Binding-Site Mutations in an Antibody Fv Against an Hpt Domain-Containing Protein

The target is the Hpt domain-containing protein from a Lachnospiraceae bacterium. Residues are numbered sequentially along each chain shown.

Target sequence: MSDRLFRESDGIDEDTCLSMYDNSYDFYKLVLESFMNDMEKAVNGMKEHFAAEDAENYRIFVHGLKGVGGSAGATHLVEMATQSNALIKEGKWEEAAKFHEPIINELERLREIIPERIRSHTGQ

Starting antibody, heavy and light variable domains: VH: EVQLVESGGGLVQPGGSLRLSCAASGFDLRRVILHWVRQAPGKGLEWVAYIAPFVGKTSYADSVKGRFTISADTSKNTAYLQMNSLRAEDTAVYYCARLVQETRGNEPYNYWGQGTLVTVSS VL: DIQMTQSPSSLSASVGDRVTITCRASQSVEKYLAWYQQKPGKAPKLLIYSASNLQSGVPSRFSGSGSGTDFTLTISSLQPEDFATYYCQQLYEEPFTFGQGTKVEIK

Predicted complex (target, then binder):
């Protein structure tokens, strides 16, 4: 029996992802590895442009998180990124900025969890 | 029904180039890992490369790194192996394959094409 | 790279014999080990995945065992259709290397 990759408390929609990926854990793990790299870039880019109050360039990173987060099953991240992105598009930077710290915190949480779950699933 | 059909093999001189195709049907090539495996006449199997188009990842065996390029055209559901600077030791039947070992249902996917012969000879 | 060494390179056996083929990895591949059967002019056919799991449709006379570095494929009672070449492959890390093969011939 192939055990689940994530615990329910991890907040990752593993079932939807595996349905999209032909039930392949081999493929899903490659998606998760790619997501890890994208999260690192997003954290750095978001921090830079948040400090500069550069809403246009900030939005590029937040918009990207919608896509890559959805591919990984990171539903809470996607919800926050979607709201922030929409607010920036409406010119509501101050409201969008309230999602900055929650999004960064979620990215950091996932960066710690995902490698551990991958190691545990492969028998390490 | 899952099918993989290789084409583009043939005779080529050392130093030459050749492009192999792997036409896929019955699944979306974008969301899989597709491998190339080769077998020299009378010899064993050698893993060559893979591509995972959705994540933009490729990987190569050292014996072909820098000379071979794997790619995919997802609109045509077809993968390619561009082989440059060909050598006699590249002579082989080339297979494309799905080699998925871990699945949620604990049923692996293992699908191979029929193979296409590449001969590198003066 | 992880080298996979099969033993023996070839063997001769009679119908009904118990056949044992071994595969040794140069470093641990955990259970990420597959066994294939190949007949002339055909693509390889998966027999065993994850070291010990029998692929659907493969006769129960085939079995796999081992983990880490030492693996065994066993055919409990050899049949005429089992004369072929057998390969192991590790799927633990890139490059996903094969053993050199074991040819099983009729005695």
């Amino acid at each position: 029996m192939s055990d689940r990759l994530f615990r329910e408390s991890d907040g990752i929609d593993e079932d939807t992802c595996l349905s999209m990926y032909d039930n392949s854990y081999d493929f899903y793990k490659l998606v998760l590895e790619s997501f890890m790299n994208d999260m690192e870039k997003a954290v750095n880019g978001m921090k830079e442009h948040f400090a500069a109050e550069d809403a246009e360039n900030y939005r590029i990173f937040v918009h990207g998180l919608k896509g890559v987060g959805g591919s990984a099953g990171a539903t809470h991240l996607v919800e926050m990124a979607t709201q922030s992105n929409a607010l920036i598009k409406e010119g509501k930077w101050e409201e969008a900025a309230k999602f900055h710290e929650p999004i960064i915190n979620e990215l950091e949480r996932l960066r710690e969890i995902i490698p551990e779950r991958i190691r545990s699933h492969t028998g390490q | 029904e899952v099918q993989l059909v290789e084409s583009g093999g043939g005779l080529v001189q050392p130093g030459g180039s050749l492009r192999l195709s792997c036409a896929a049907s019955g699944f979306d090539l974008r969301r899989v890992i597709l491998h190339w495996v080769r077998q020299a006449p009378g010899k064993g199997l050698e893993w060559v490369a893979y591509i995972a188009p959705f994540v933009g990842k490729t990987s190569y065996a050292d014996s072909v790194k820098g000379r071979f390029t794997i790619s995919a055209d997802t609109s045509k559901n077809t993968a390619y192996l561009q082989m440059n600077s060909l050598r006699a030791e590249d002579t082989a039947v080339y297979y494309c394959a799905r080699l998925v070992q871990e699945t949620r249902g604990n049923e692996p996917y293992n699908y191979w094409g029929q193979g296409t012969l590449v001969t590198v000879s003066s | 790279d992880i080298q996979m060494t099969q033993s023996p390179s070839s063997l001769s056996a009679s119908v009904g014999d118990r056949v044992t083929i071994t595969c040794r990895a140069s470093q641990s591949v955990e259970k990420y080990l597959a066994w294939y059967q190949q007949k002339p002019g055909k693509a390889p056919k998966l027999l065993i995945y994850s070291a010990s799991n029998l692929q659907s449709g493969v006769p129960s006379r085939f079995s796999g065992s081992g983990s880490g570095t030492d693996f065994t494929l066993t055919i409990s009672s050899l049949q005429p259709e089992d004369f072929a070449t057998y390969y192991c492959q590790q799927l633990y890390e890139e490059p996903f290397t094969f053993g050199q093969g074991t040819k099983v011939e009729i005695k």

Both the structures and the outcomes below are computed at the binding interface, not measured.

1. The first trial combines heavy Y109K with light Y32R. Scored against the starting antibody, the variant is predicted to bind better, and it becomes the best design so far. Heavy Y109 lies against the target's D22 and hydrogen-bonds to its backbone; K109 keeps the contact and adds a salt bridge. Light Y32 rests on T122 and hydrogen-bonds to that residue's backbone. R32 still touches T122 but forms a salt bridge with D26, while sitting near the like-charged K29. A plausible reason for the gain is that both new side chains bring positive charge to acidic target residues, though the two mutations are not separated.

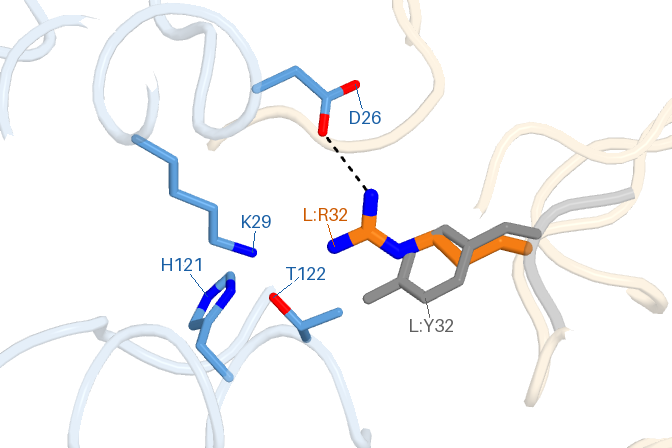
Light Y32R, with the old side chain in gray, the new one in orange, and target residues D26, K29, H121 and T122 in blue. Throughout, dashed lines are the polar contacts of just the one model drawn; the text counts only contacts that most of the models share.

2. The second trial makes heavy R104T and heavy N106L, both in CDR-H3. Predicted binding affinity following this pair turns out far lower, so the best design so far is retained. R104 is heavily engaged: it forms a salt bridge with the target's D15, hydrogen-bonds to S19 and N23, and lies against L18. N106 has no lasting contact. Neither replacement can be placed reliably in the model, so their new contacts cannot be described. Threonine is short and uncharged, however, and cannot replace arginine's charge pairing with D15, which probably contributes to the loss.

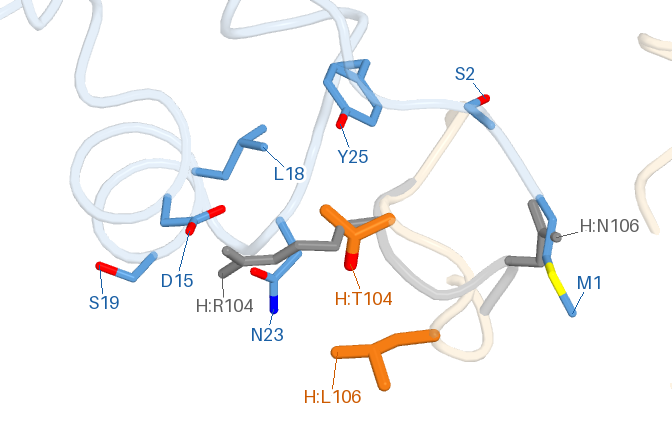
Heavy R104T and N106L, with target residues M1, S2, D15, L18, S19, N23 and Y25.

3. The third trial introduces heavy R31F and heavy Q101D. Relative to the best design so far, predicted binding improves by a large margin, and both mutations are carried forward. R31 rests only on the target's F27, whereas F31 reaches M20, Y21 and F27. At position 101, the glutamine's backbone hydrogen bond to D26 gives way to a hydrogen bond between D101 and S24, although the new aspartate also lies close to the like-charged D26. The aromatic, nonpolar F31 seems better matched to its largely hydrophobic neighbors than arginine, but the share owed to each mutation is unknown.

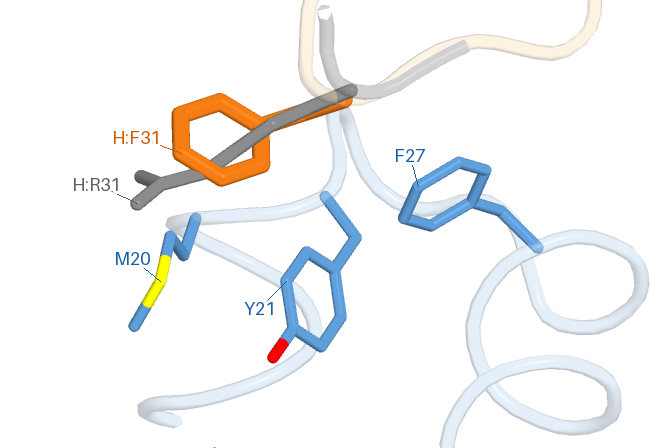
Heavy R31F, with target residues M20, Y21 and F27.

4. The fourth trial pairs heavy E102S with light R32K. The combination is predicted to disfavor complex formation strongly, and the best design so far stands. E102 forms a salt bridge with the target's K29; S102 cannot, though the backbone hydrogen bonds to Y25 and D26 survive and a contact with G123 appears. On the light chain, K32 loses the salt bridge that R32 makes with D26 and sits near K29 instead. The likely cause is the loss of two charge pairs, with lysine's positive charge now facing another.

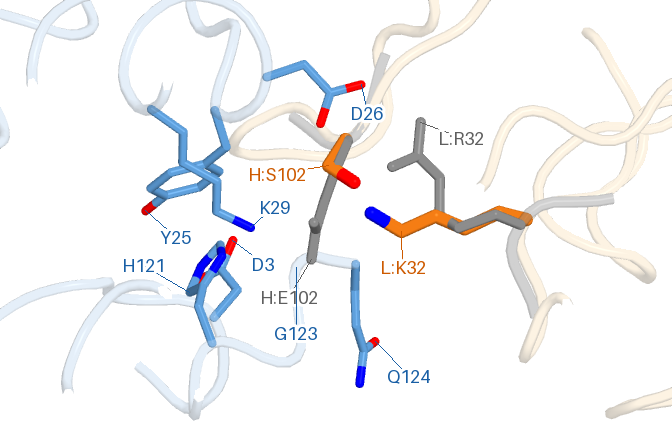
Heavy E102S and light R32K, with target residues D3, Y25, D26, K29, H121, G123 and Q124.

5. The fifth trial tests heavy R30L and heavy F54L. Scored against the best design so far, the variant is judged about equivalent in predicted binding, and it is not carried forward. Position 30 grazes the target's F27 with either side chain. L54 keeps the contacts of F54 with Y21 and F27 but gives up S71. Elsewhere, heavy F31 loses F27, while heavy E102 gains a hydrogen bond to S2. Leucine remains nonpolar, which may explain why most of the contact at position 54 persists.

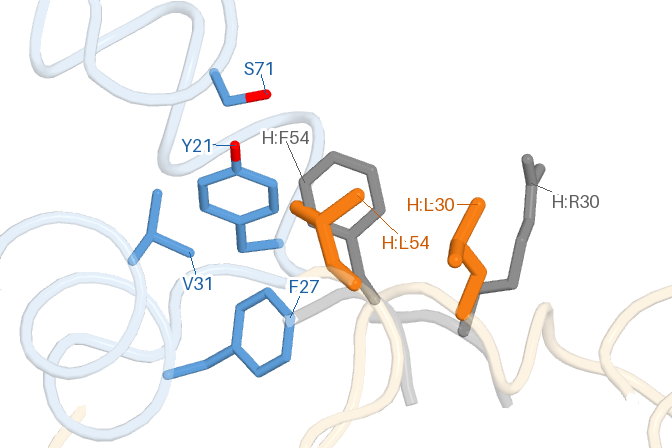
Heavy R30L and F54L, with target residues Y21, F27, V31 and S71.

6. The sixth trial joins heavy L29I, heavy F54L and light E30S. Predicted binding affinity turns out higher, and this triple mutant becomes the best design so far. L54 again holds the target's Y21 and F27 without S71. Position 29 has no lasting contact before or after, and light S30 makes only a faint approach to Q124. Heavy F31 no longer touches F27, and heavy V55 no longer touches L30. These contacts do not explain the gain, and none of the three mutations can be given the credit alone.

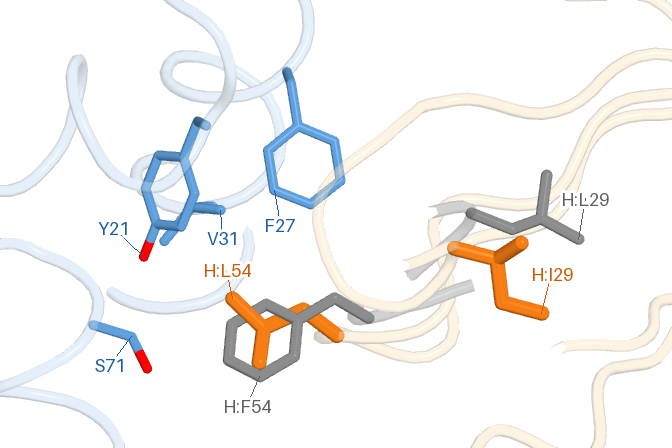
Heavy L29I and F54L, with target residues Y21, F27, V31 and S71.

7. The seventh trial makes heavy A52L and light R32G. Relative to the best design so far, predicted binding deteriorates sharply, and neither mutation is kept. A52 lies against the target's F27; the larger L52 touches both F27 and L30. Light G32 has no side chain with which to continue the salt bridge to D26, and heavy T103 loses its contact with N23. The missing charge pair is a reasonable explanation, since the added leucine contact evidently does not compensate, but a harmful effect of A52L cannot be excluded.

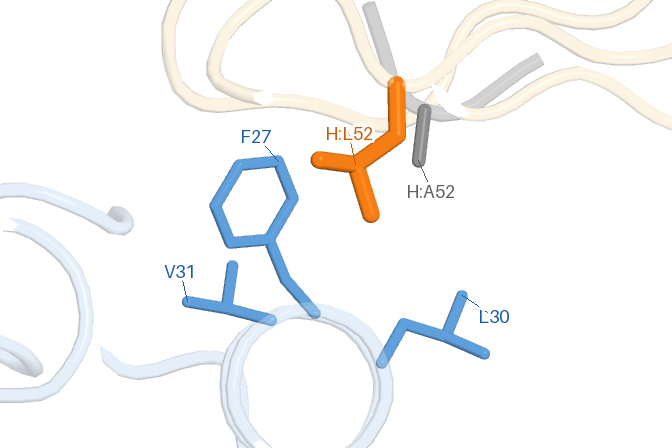
Heavy A52L, with target residues F27, L30 and V31.

8. The eighth trial places heavy L54Y beside heavy G105H. Together they are predicted to disfavor complex formation, and the best design so far is unchanged. Y54 retains the target's Y21 and F27 and adds both contact and a hydrogen bond with S71. H105 only skims N23. Elsewhere, heavy R104 gains a hydrogen bond to the backbone of D15, but heavy E102 loses its salt bridge with K29 and heavy F31 loses M20. The lost charge pair may outweigh the new polar contacts.

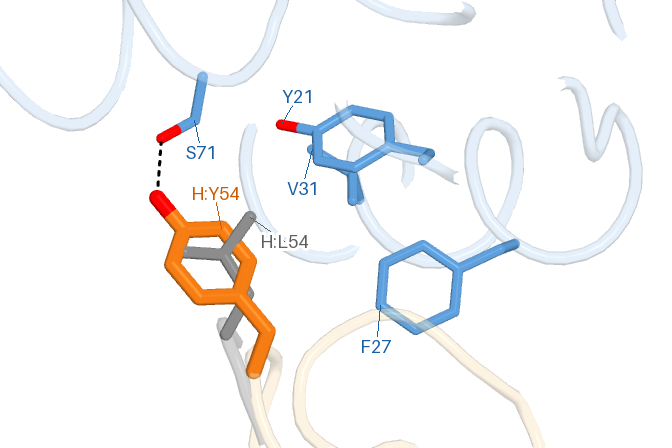
Heavy L54Y, with target residues Y21, F27, V31 and S71.

9. The ninth trial brings together heavy R30S, heavy V100L and light S30Y. Scored against the best design so far, the variant is judged far worse in predicted binding and is set aside. Heavy position 30 still only brushes the target's F27, and heavy position 100 still only brushes D26. Light Y30 exchanges a faint contact with Q124 for a firmer one with G123. Nothing in these contacts accounts for so large a loss, and the responsible mutation cannot be identified.

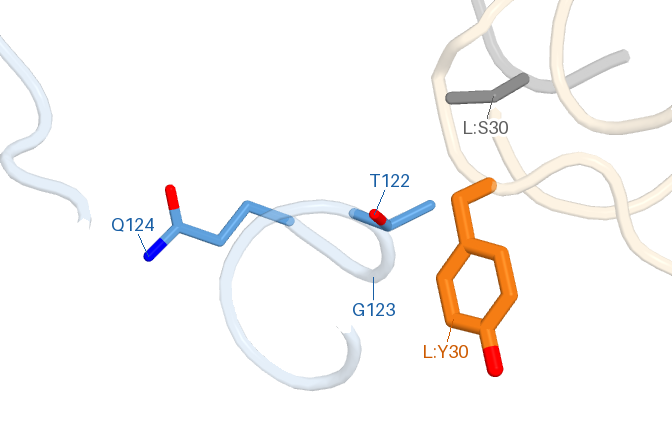
Light S30Y, with target residues T122, G123 and Q124.

10. The tenth trial consists of heavy F31L and heavy G105R. Predicted binding affinity following the pair turns out far lower, and the best design so far is retained. L31 keeps the target's Y21 but loses M20. R105 gains a salt bridge with D15, hydrogen bonds to N23, and contacts with L18 and Y25. The antibody also shifts on the target: heavy Y50 loses L30, heavy I33 loses D26, and heavy D101 loses S24. The large, charged side chain replacing glycine may be what disturbs the fit, despite its own favorable contacts.

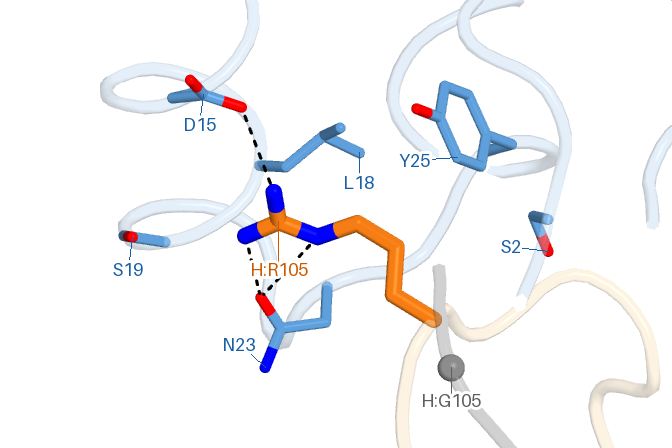
Heavy G105R, with target residues S2, D15, L18, S19, N23 and Y25.

11. The eleventh trial changes two neighbors in CDR-H1, heavy V32S and heavy I33T. Relative to the best design so far, predicted binding deteriorates, and both mutations are dropped. I33 lies against the target's D26, F27 and L30; T33 only grazes F27 and L30. Position 32 has a marginal contact with F27 in either form. Threonine is smaller and more polar than isoleucine, so it probably suits the hydrophobic F27 and L30 less well.

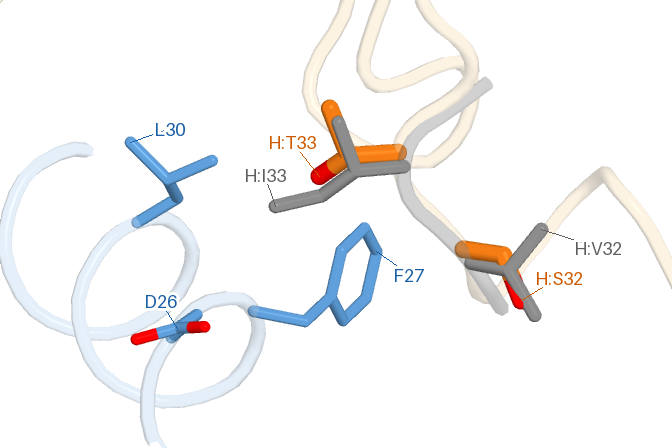
Heavy V32S and I33T, with target residues D26, F27 and L30.

12. The twelfth trial combines heavy F31L with heavy E102K. The pair is predicted to disfavor complex formation, and the best design so far remains in place. L31 again keeps the target's Y21 without M20. K102 preserves the backbone hydrogen bonds to Y25 and D26 and touches H121, but the salt bridge with K29 is gone. Reversing the charge opposite a lysine offers a likely reason, with the loss of aromatic contact at position 31 a possible addition.

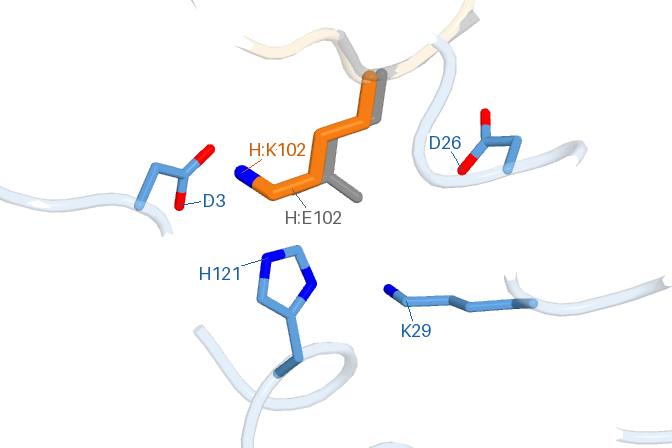
Heavy E102K, with target residues D3, D26, K29 and H121.

13. The thirteenth trial makes heavy F31V and heavy G105Y. Scored against the best design so far, the variant is judged far worse in predicted binding, and it is not adopted. V31 touches the target's Y21 but not M20, while Y105 merely skims N23. The antibody shifts again, and heavy R104 loses its hydrogen bond to S19 and its packing against N23. Valine's smaller size may weaken the first contact, and the bulk of tyrosine at position 105 may upset the neighboring arginine.

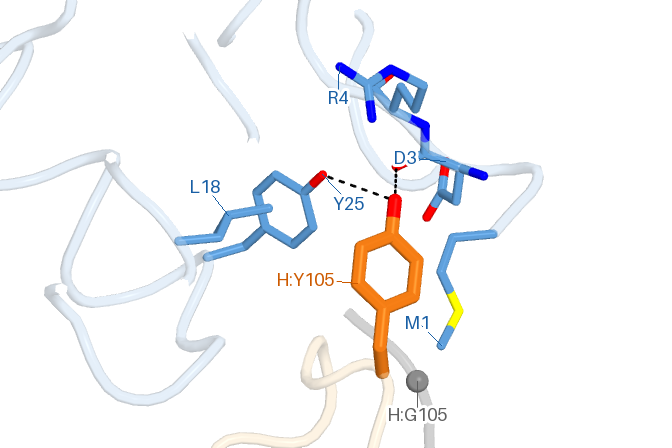
Heavy G105Y, with target residues M1, D3, R4, L18 and Y25.

14. The fourteenth trial introduces heavy V32L and heavy R98L. Predicted binding affinity turns out far lower, and the best design so far is kept. R98 forms a salt bridge with the target's D22; L98 makes no lasting contact. L32 adds only a faint approach to D22 beside its existing one to F27. Heavy R104 also loses hydrogen bonds to S19 and N23. Uncharged leucine cannot pair with D22, which probably accounts for part of the decline.

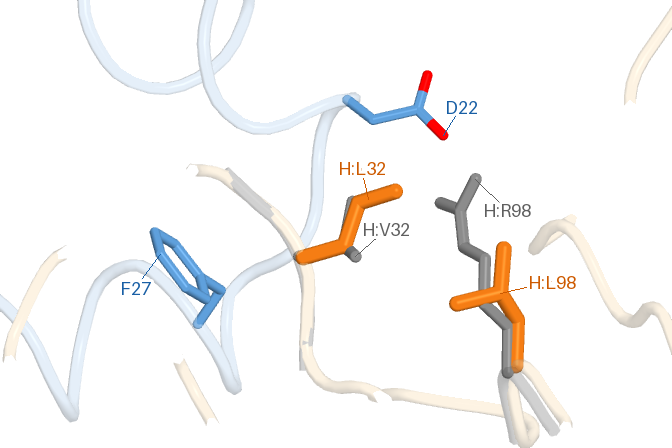
Heavy V32L and R98L, with target residues D22 and F27.

The overall best design is therefore the one reached in the sixth trial, predicted to bind far better than the starting antibody. It carries heavy L29I, R31F, F54L, Q101D and Y109K, and light E30S and Y32R.

Final antibody, heavy and light variable domains: VH: EVQLVESGGGLVQPGGSLRLSCAASGFDIRFVILHWVRQAPGKGLEWVAYIAPLVGKTSYADSVKGRFTISADTSKNTAYLQMNSLRAEDTAVYYCARLVDETRGNEPKNYWGQGTLVTVSS VL: DIQMTQSPSSLSASVGDRVTITCRASQSVSKRLAWYQQKPGKAPKLLIYSASNLQSGVPSRFSGSGSGTDFTLTISSLQPEDFATYYCQQLYEEPFTFGQGTKVEIK

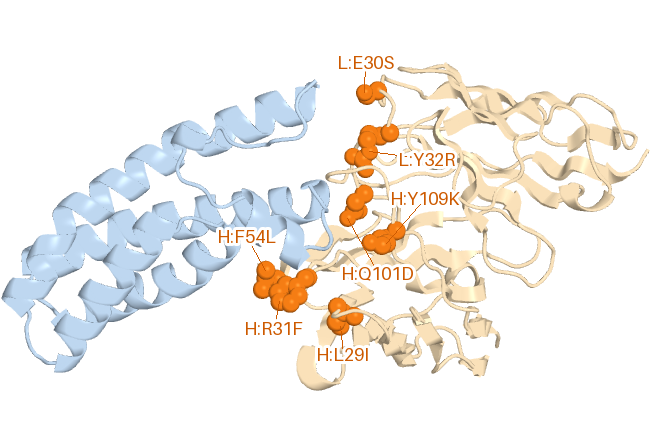
The whole final complex, with the target in pale blue, the antibody in pale orange, and side chains that differ from the start as orange spheres.

Taken together, the predictions favor a binder that matches two features of this target. The first is a hydrophobic patch around Y21, F27 and L30. Heavy position 31 appears to want phenylalanine: leucine and valine there both accompany losses, though always beside another mutation. Heavy position 33 favors a nonpolar side chain such as isoleucine. Heavy position 54 accepts leucine or phenylalanine, while tyrosine appears only in a weaker pair.

The second feature is charge. The predictions favor arginine at heavy 98 and 104, facing D22 and D15, lysine at heavy 109, also facing D22, and arginine at light 32, facing D26. Lysine is not an evident substitute at light 32, where it loses the salt bridge. Heavy position 102 favors glutamate to pair with K29; serine and lysine both coincide with worse predictions. Aspartate at heavy 101 belongs to a strongly improved pair, but its own contribution is unproven.

What the predictions advise against is removing these charge pairs, or replacing glycine at heavy 105, where histidine, arginine and tyrosine all coincide with losses. New contacts alone are a poor guide: arginine at that position gains several, yet the design containing it is predicted to bind far less well. Because nearly every variant combines mutations, these preferences are best treated as hypotheses for single-mutation tests.